The surface covered by the binder is a mixed one: a greasy patch rich in methionine, with a tyrosine beside it, bordered by charged residues of both signs. It belongs to the extradiol ring-cleavage dioxygenase class III enzyme subunit B domain-containing protein from Alphaproteobacteria, and the binder is a nanobody of 122 residues. Everything reported here, structures and outcomes alike, is computed; nothing has been measured.

Target sequence: MHIGAGRVLAPLRDEGVVIVTSGMSFHNMRGYGDARFTEPSEHFDHWLSESVALEPAARDERLRAWESAPGARQSHPREEHLIPLFIAAGAADGPGEQIYRETVMKTVISGFAFA

Starting binder sequence: QVQLQESGGGLVQAGGSLRLSCAASGTNIGTDGLGWYRQAPGKERELVAGIISVGLILYADSVKGRFTISRDNAKNTVYLQMNSLKPEDTAVYYCAVEVKTDYRPDGRELYWGQGTQVTVSS

Residues are numbered sequentially along each chain as shown. In the starting model, the binder's framework and its second and third loops (CDR2 and CDR3) supply most of the contacts. Framework residue Leu47 and CDR2 residue Leu58 both lie against the target's Met29, on a helix, and Tyr32, in a loop. The CDR2 residues Leu56 and Ile52 cover the target's Met24 and Val104. Framework residue Tyr37 uses its side chain to hydrogen-bond to the backbone of the target's Tyr32. In CDR3, Glu98 hydrogen-bonds to the backbone of the target's Met105, Arg108 forms a salt bridge with the target's Glu102, and Leu110 rests on the target's Gly33. This starting binder is the first reference, and each candidate is compared with the reference of the moment.

The first candidate carries the change Leu56→His in CDR2 and is a poorer predicted binder, so the reference stands. In the reference, Leu56 sits against the target's Met24, a contact between two greasy side chains. The model does not place the histidine reliably, so its new contacts cannot be read. A likely reason for the drop is that a polar ring is a weaker partner for methionine than leucine is.

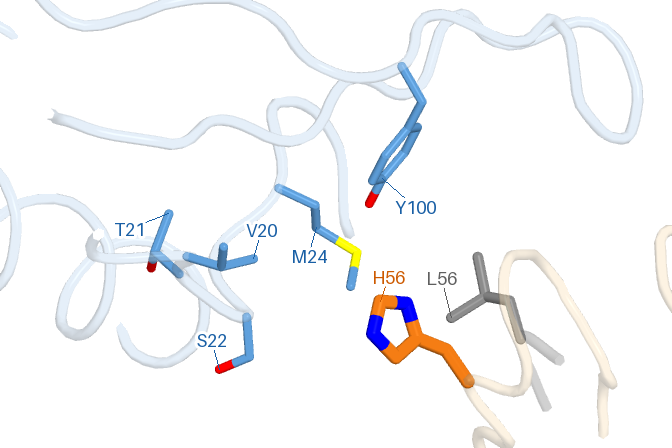
Close-up of Leu56→His, with the old side chain in gray, the new one in orange and target residues in blue, including Met24 and Tyr100. Throughout, dashed lines are the polar contacts of just the one model drawn; the text goes by what most predictions agree on, which may be fewer bonds.

The next candidate tests Gly35→Ala, in CDR1. It ranks lower than the reference and is not kept. Residue 35 touches the target's Met105 only lightly, and that remains true with alanine. Elsewhere, Leu110 gains a contact with the target's Lys106, while Leu47 loses a hydrogen bond between its backbone and that of the target's Met29. The direct contacts at residue 35 do not explain the result; the added methyl group may disturb a position with little room to spare.

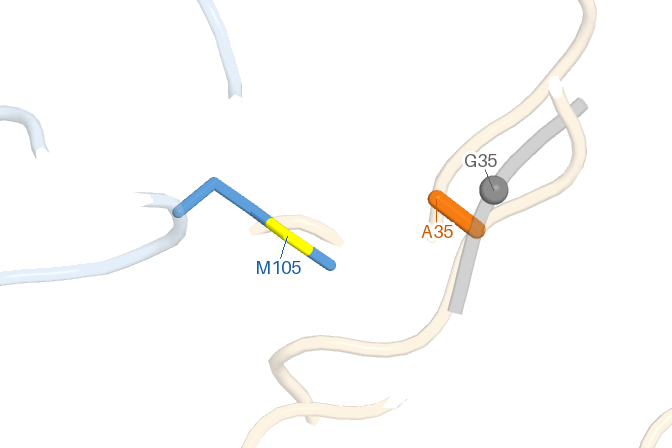
Close-up of Gly35→Ala beside the target's Met105.

Ser53→Asp, in CDR2, is computed to be strongly unfavorable, and the reference is unchanged. The serine it replaces only grazes the target's Tyr100 and Glu102, on a strand. No reliable placement emerges for the aspartate, so its actual contacts remain unknown. The probable problem is charge: the change brings a negative side chain to a spot near the target's own negative Glu102.

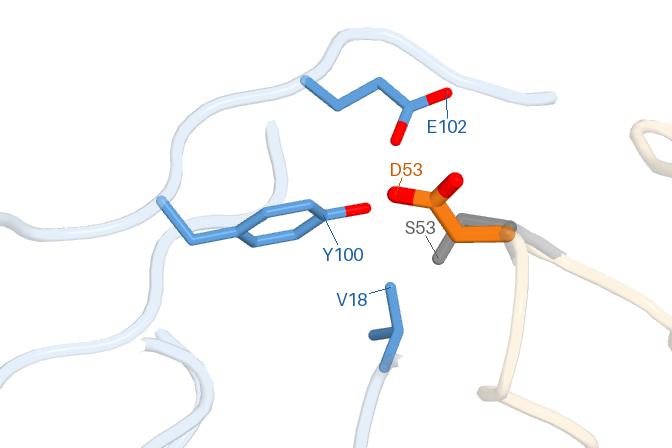
Close-up of Ser53→Asp, with the variant laid onto the earlier design's pose, near the target's Tyr100 and Glu102.

Leu58→Tyr, also in CDR2, gives a much poorer predicted binder and is set aside. Leu58 lies against the target's Met29 and Tyr32 in the reference, a compact greasy side chain on a greasy patch. With tyrosine, the model again fails to settle on a trustworthy arrangement. The larger, partly polar side chain may simply not fit where leucine does.

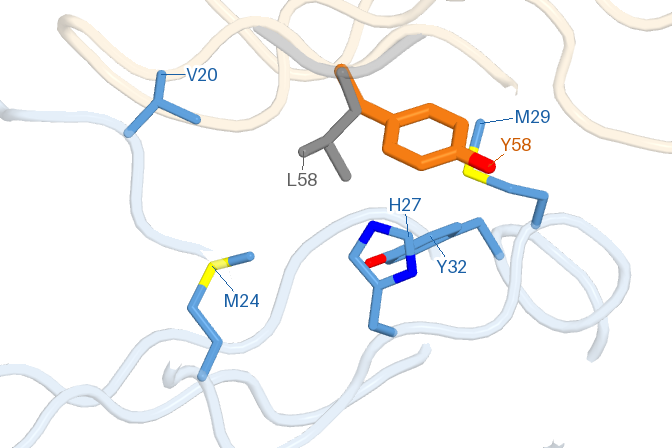
Close-up of Leu58→Tyr, with the variant laid onto the earlier design's pose, near the target's Met24, His27, Met29 and Tyr32.

With Gly55→Val, another CDR2 change, the candidate ranks level with the reference, which is retained. Neither the glycine nor the valine holds a lasting contact with the target. That fits the flat outcome: a side chain that finds no steady partner has little to add.

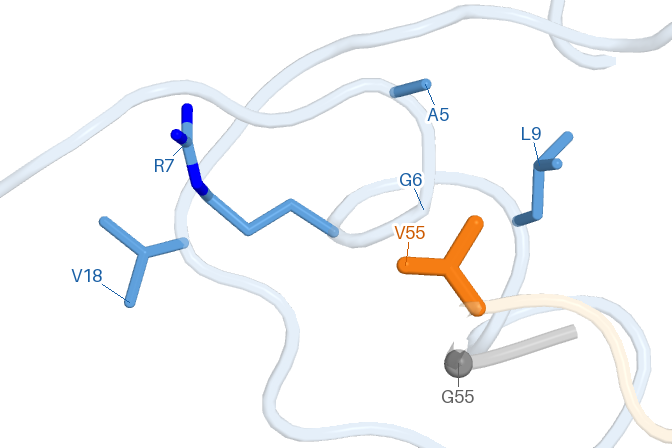
Close-up of Gly55→Val, with nearby target residues including Arg7, Leu9 and Val18.

The following candidate combines Gly55→Ser in CDR2 with Gly107→Tyr in CDR3. Together they are computed to be neither favorable nor unfavorable, and neither is carried forward. Both new side chains, like the glycines before them, lack a steady contact with the target. Leu110 does pick up the target's Lys106, but this brings no visible benefit. Because the two changes are made together, small opposing effects cannot be ruled out.

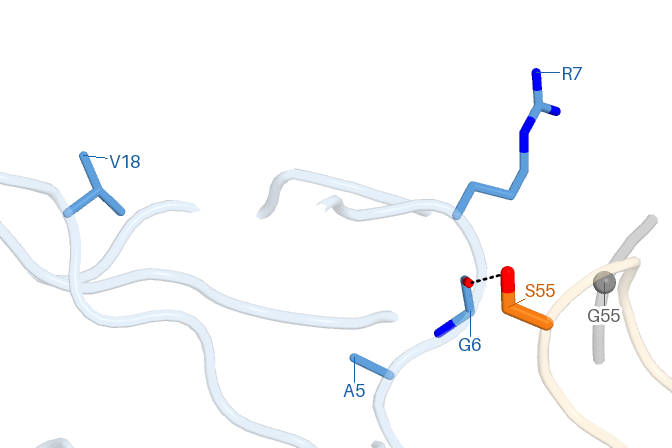
Close-up of Gly55→Ser, with nearby target residues including Arg7 and Val18.

Glu98→Asp, in CDR3, is a better predicted binder than the reference and takes its place. Glu98 lies on the target's Val104 and Met105 and hydrogen-bonds to the backbone of Met105. Aspartate keeps that hydrogen bond and the contact with Met105, but gives up the one with Val104. Nearby, Arg108 now covers Val104, and Ile52 reaches the target's Ile109. The two acids carry the same charge and differ in length, so the shorter one probably suits this spot better.

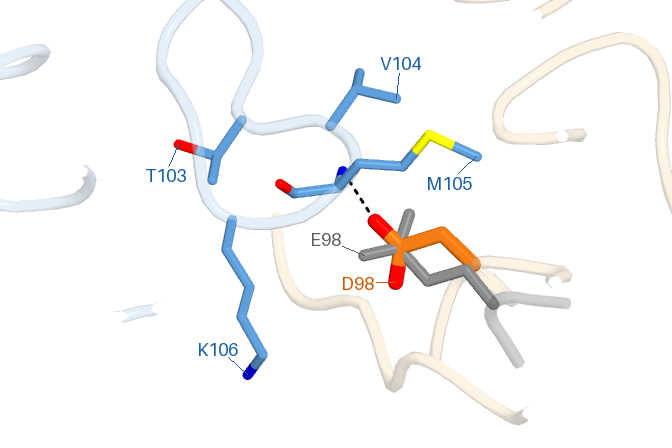
Close-up of Glu98→Asp near the target's Val104 and Met105.

Building on Asp98, the next candidate joins Ser53→Leu in CDR2 to Arg108→Lys in CDR3. The pair ranks higher, and both changes enter the reference. Where Ser53 merely brushes the target's Tyr100, Leu53 lies firmly against Tyr100 and Val104. Lys108 preserves the salt bridge with the target's Glu102 and the hydrogen bond to the backbone of Thr103, though it drops Arg108's contact with Val104. Leu110 gains Met105, while Tyr37 no longer rests on the target's Tyr32 and Ile52 loses Ile109. Also gone is a close approach between the binder's Asp32 and the target's Glu102, two negative charges. The new greasy contact at residue 53 is a plausible source of the gain, but this candidate alone cannot divide the credit between the two changes.

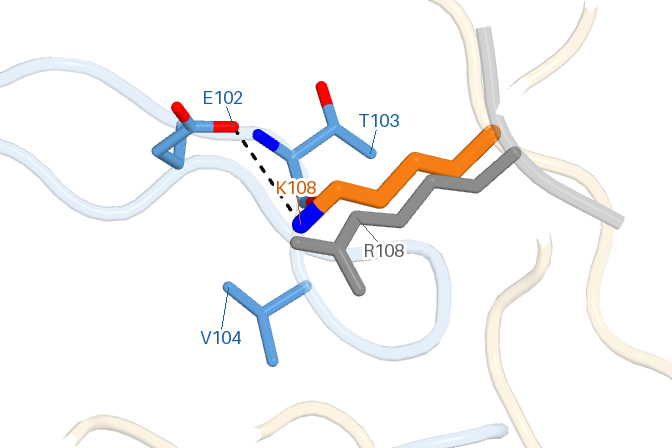
Close-up of Arg108→Lys near the target's Glu102, Thr103 and Val104.

Gly30→Ser and Gly33→Asp, both in CDR1, are then tried together. The result is about as good a predicted binder as the reference, which stays in place. Ser30 finds no steady partner on the target, just like the glycine before it. The binder's Gly33 lightly touches the target's Val104 and Met105; Asp33 makes a fuller contact with Val104. Asp61 also gains a salt bridge with the target's Arg78, but Ile52 loses Tyr32, and Leu110 loses the target's Gly33 and Met105. These gains and losses may roughly cancel.

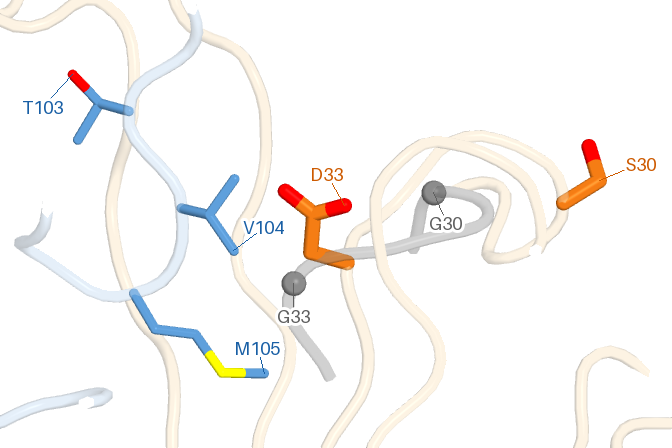
Close-up of Gly33→Asp and Gly30→Ser near the target's Thr103, Val104 and Met105.

Gly33→Asp on its own also ranks about even with the reference, and it is not adopted. As in the pair, Asp33 rests on the target's Val104. Tyr37 regains its contact with the target's Tyr32, while Leu110 again leaves the target's Gly33. A charged side chain against valine is not an obvious source of extra affinity, in line with the lack of any predicted gain. With or without Ser30, the outcome is the same.

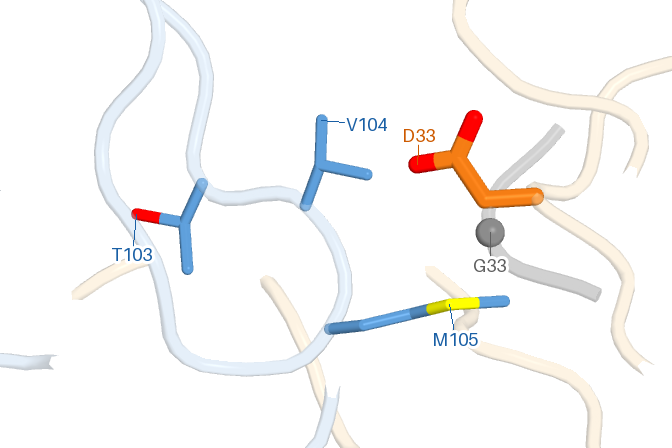
Close-up of Gly33→Asp alone near the target's Thr103, Val104 and Met105.

Leu53→Val revisits a side chain already in the reference and is computed to be no more and no less favorable. Leucine stays. Leu53 covers the target's Tyr100 and Val104, whereas Val53 keeps Tyr100 and exchanges Val104 for Met24. Both are greasy side chains on a largely greasy surface, which probably explains why the swap makes so little difference.

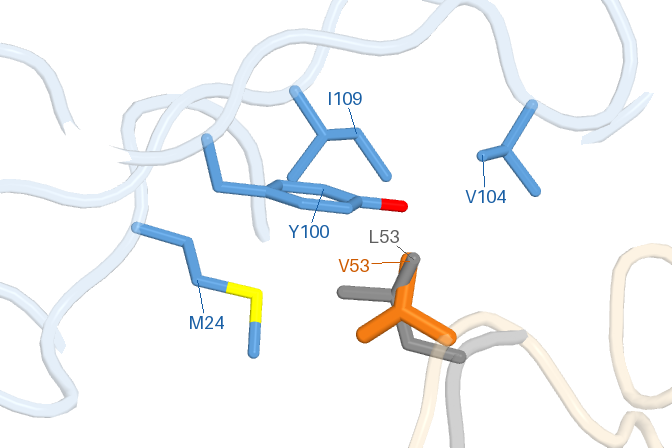
Close-up of Leu53→Val near the target's Met24, Tyr100, Val104 and Ile109.

Lys108→Ala, in CDR3, ranks lower, and the lysine is kept. Lys108 forms a salt bridge with the target's Glu102 and hydrogen-bonds to the backbone of Thr103; Ala108 has no steady contact with the target at all. Another binder residue, Lys100, takes up a salt bridge with Glu102 in this model. That replacement evidently does not make up the predicted loss, which suggests that a positive side chain at residue 108 itself is useful.

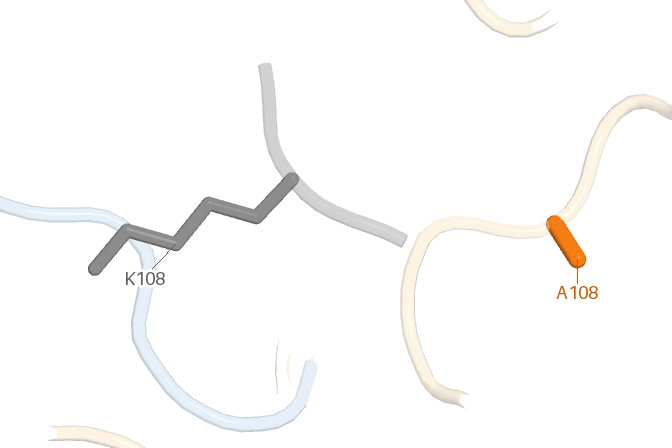
Close-up of Lys108→Ala, with the old binder laid onto the new pose and no target residue close enough to be drawn.

Asp98→Glu restores the original, longer acid in the present reference. It is a poorer predicted binder, and Asp98 remains. Glu98 recovers its contact with the target's Val104 and keeps both Met105 and the hydrogen bond to that residue's backbone. Around it, Leu58 gains Met24, but Ile52 loses Tyr32 and Leu110 loses Met105. More contact at residue 98 itself therefore does not mean a better outcome, and the extra length is again the likely drawback.

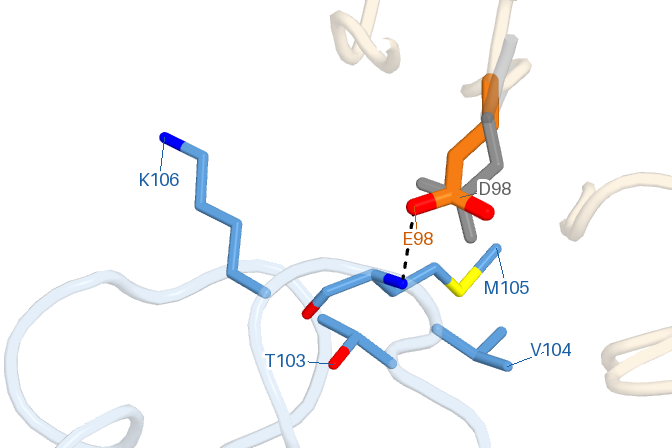
Close-up of Asp98→Glu near the target's Thr103, Val104, Met105 and Lys106.

Asp98→Ser tests the same position with a small, uncharged side chain. The candidate is computed to be unfavorable and is not kept. Asp98 rests on the target's Met105 and hydrogen-bonds to its backbone; Ser98 barely reaches that residue and makes no such bond. Tyr37 also loses Met105, and Lys108 loses its hydrogen bond to the backbone of Thr103. Serine lacks the acid's charge and is shorter of reach, which probably costs the anchor on Met105.

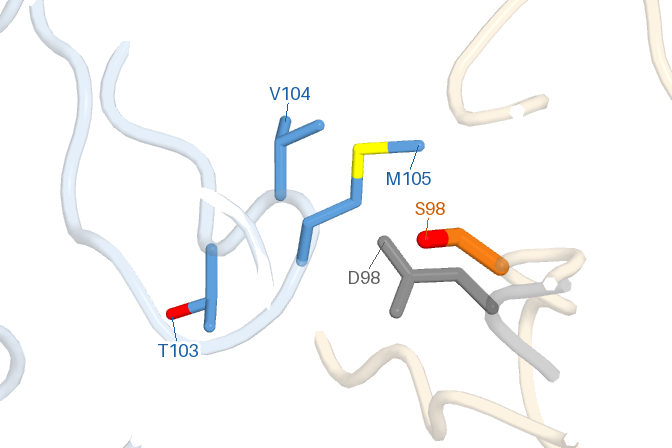
Close-up of Asp98→Ser near the target's Thr103, Val104 and Met105.

Ile52→Trp, in CDR2, ranks below the reference, so isoleucine is retained. Ile52 sits on the target's Tyr32 and Val104. Trp52 holds both and adds Met105, and neighboring binder residues gain contacts with Tyr32 and Met29. Leu58, however, comes away from the target's His27 and Met29. The tryptophan may be too bulky here, winning contact of its own at the expense of a neighbor's.

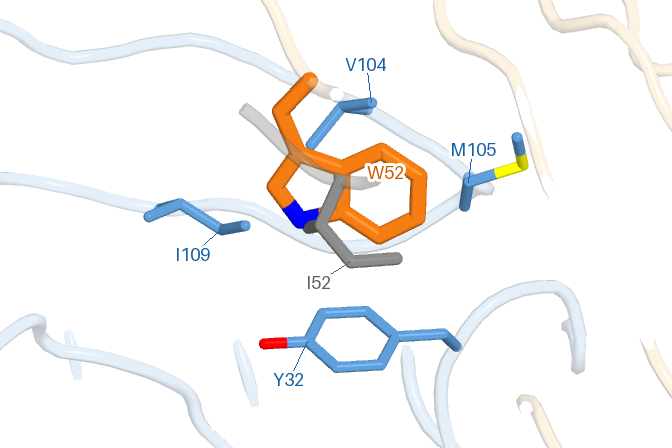
Close-up of Ile52→Trp near the target's Tyr32, Val104, Met105 and Ile109.

Two neighboring CDR1 changes, Leu34→Phe and Gly35→Met, come next as a pair. They make a much poorer predicted binder, and neither is adopted. Leu34 and Gly35 each touch the target's Met105 lightly. Phe34 has no steady contact, while Met35 presses fully against Met105. The whole binder shifts on the target, and the reference loses three features: a salt bridge between Glu44 and the target's Arg36, Leu58's contact with His27, and Lys108's hydrogen bond to the backbone of Thr103. Added bulk is the probable cause, though the pair does not show which residue matters more.

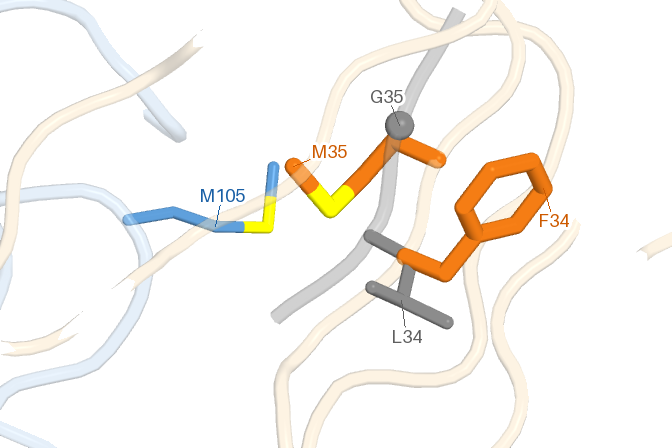
Close-up of Gly35→Met and Leu34→Phe near the target's Met105.

Gly33→Asp returns alongside Leu34→Val, again in CDR1. This candidate is predicted to bind about as well as the reference, which is left as it is. Asp33 rests on the target's Val104, and Val34 touches Met105 as lightly as Leu34 does. Tyr37 gains Tyr32, but Ile52 loses that same residue, and Leu110 gives up the target's Gly33 and Met105. Valine is a modest, equally greasy replacement for leucine, consistent with the small net effect.

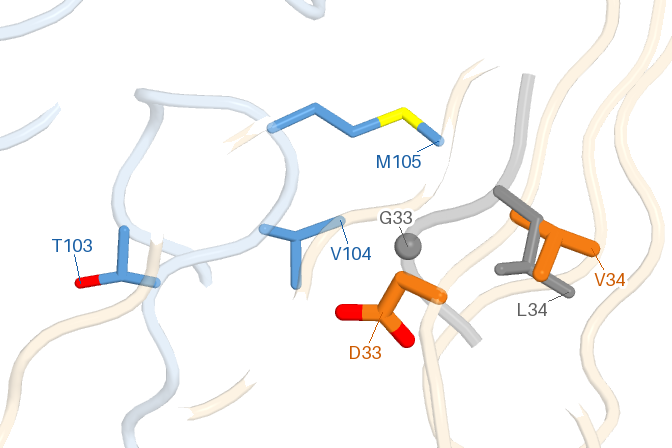
Close-up of Gly33→Asp and Leu34→Val near the target's Thr103, Val104 and Met105.

Gly35→Trp puts the largest side chain at a position that holds none in the reference. It ranks far lower and is rejected. Trp35 covers the target's Val104 and Met105, where glycine only grazes Met105, and the binder's own Trp112 also reaches Met105. Asp61 gains a salt bridge with the target's Arg78. Yet the binder shifts, losing the salt bridge between Glu44 and Arg36, Ile52's contact with Tyr32 and Leu58's with His27. Such bulk most likely forces the binder out of its preferred placement.

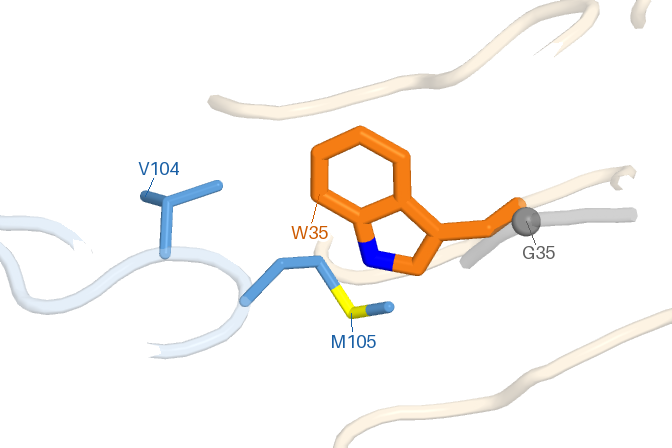
Close-up of Gly35→Trp near the target's Val104 and Met105.

The best design overall is therefore the starting binder with Glu98→Asp, Ser53→Leu and Arg108→Lys. It is a far better predicted binder than the start, and confidence in its modelled interface is moderate.

Final binder sequence: QVQLQESGGGLVQAGGSLRLSCAASGTNIGTDGLGWYRQAPGKERELVAGIILVGLILYADSVKGRFTISRDNAKNTVYLQMNSLKPEDTAVYYCAVDVKTDYRPDGKELYWGQGTQVTVSS

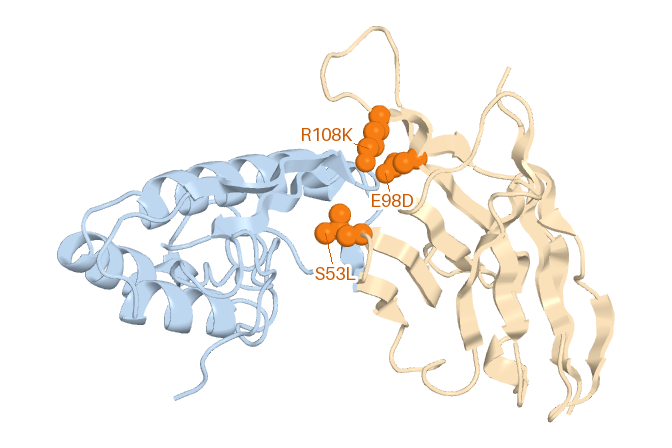
The whole final complex, with the target in pale blue, the binder in pale orange, and the side chains that differ from the start shown as orange spheres.

Taken together, the predictions favor a binder that meets this target's greasy patch with compact greasy side chains and places its charges precisely. In CDR2, leucine at residue 56 suits Met24 better than histidine, and leucine at 58 suits Met29 and Tyr32 far better than tyrosine. Isoleucine at 52 is preferred to tryptophan. Residue 53 accepts leucine or valine equally well against Tyr100, while aspartate there, tried in place of the original serine, is strongly disfavored. The benefit of leucine over serine remains uncertain, since it was tested only together with Arg108→Lys.

In CDR3, residue 98 calls for a short acid that can hydrogen-bond to the backbone of Met105: glutamate and serine both fall short of aspartate. Residue 108 needs a positive side chain for Glu102, as the loss with alanine suggests, but whether lysine beats arginine is unresolved. Residue 35 in CDR1 is best left as glycine. Alanine is poorer and tryptophan much poorer, and methionine fares just as badly as tryptophan, though only in company with Phe34. By contrast, the changes tried at residues 30, 33, 55 and 107 bring no predicted gain. The main things to avoid are bulk where the binder sits close, negative charge near Glu102, and the assumption that more contact at one residue means a better binder.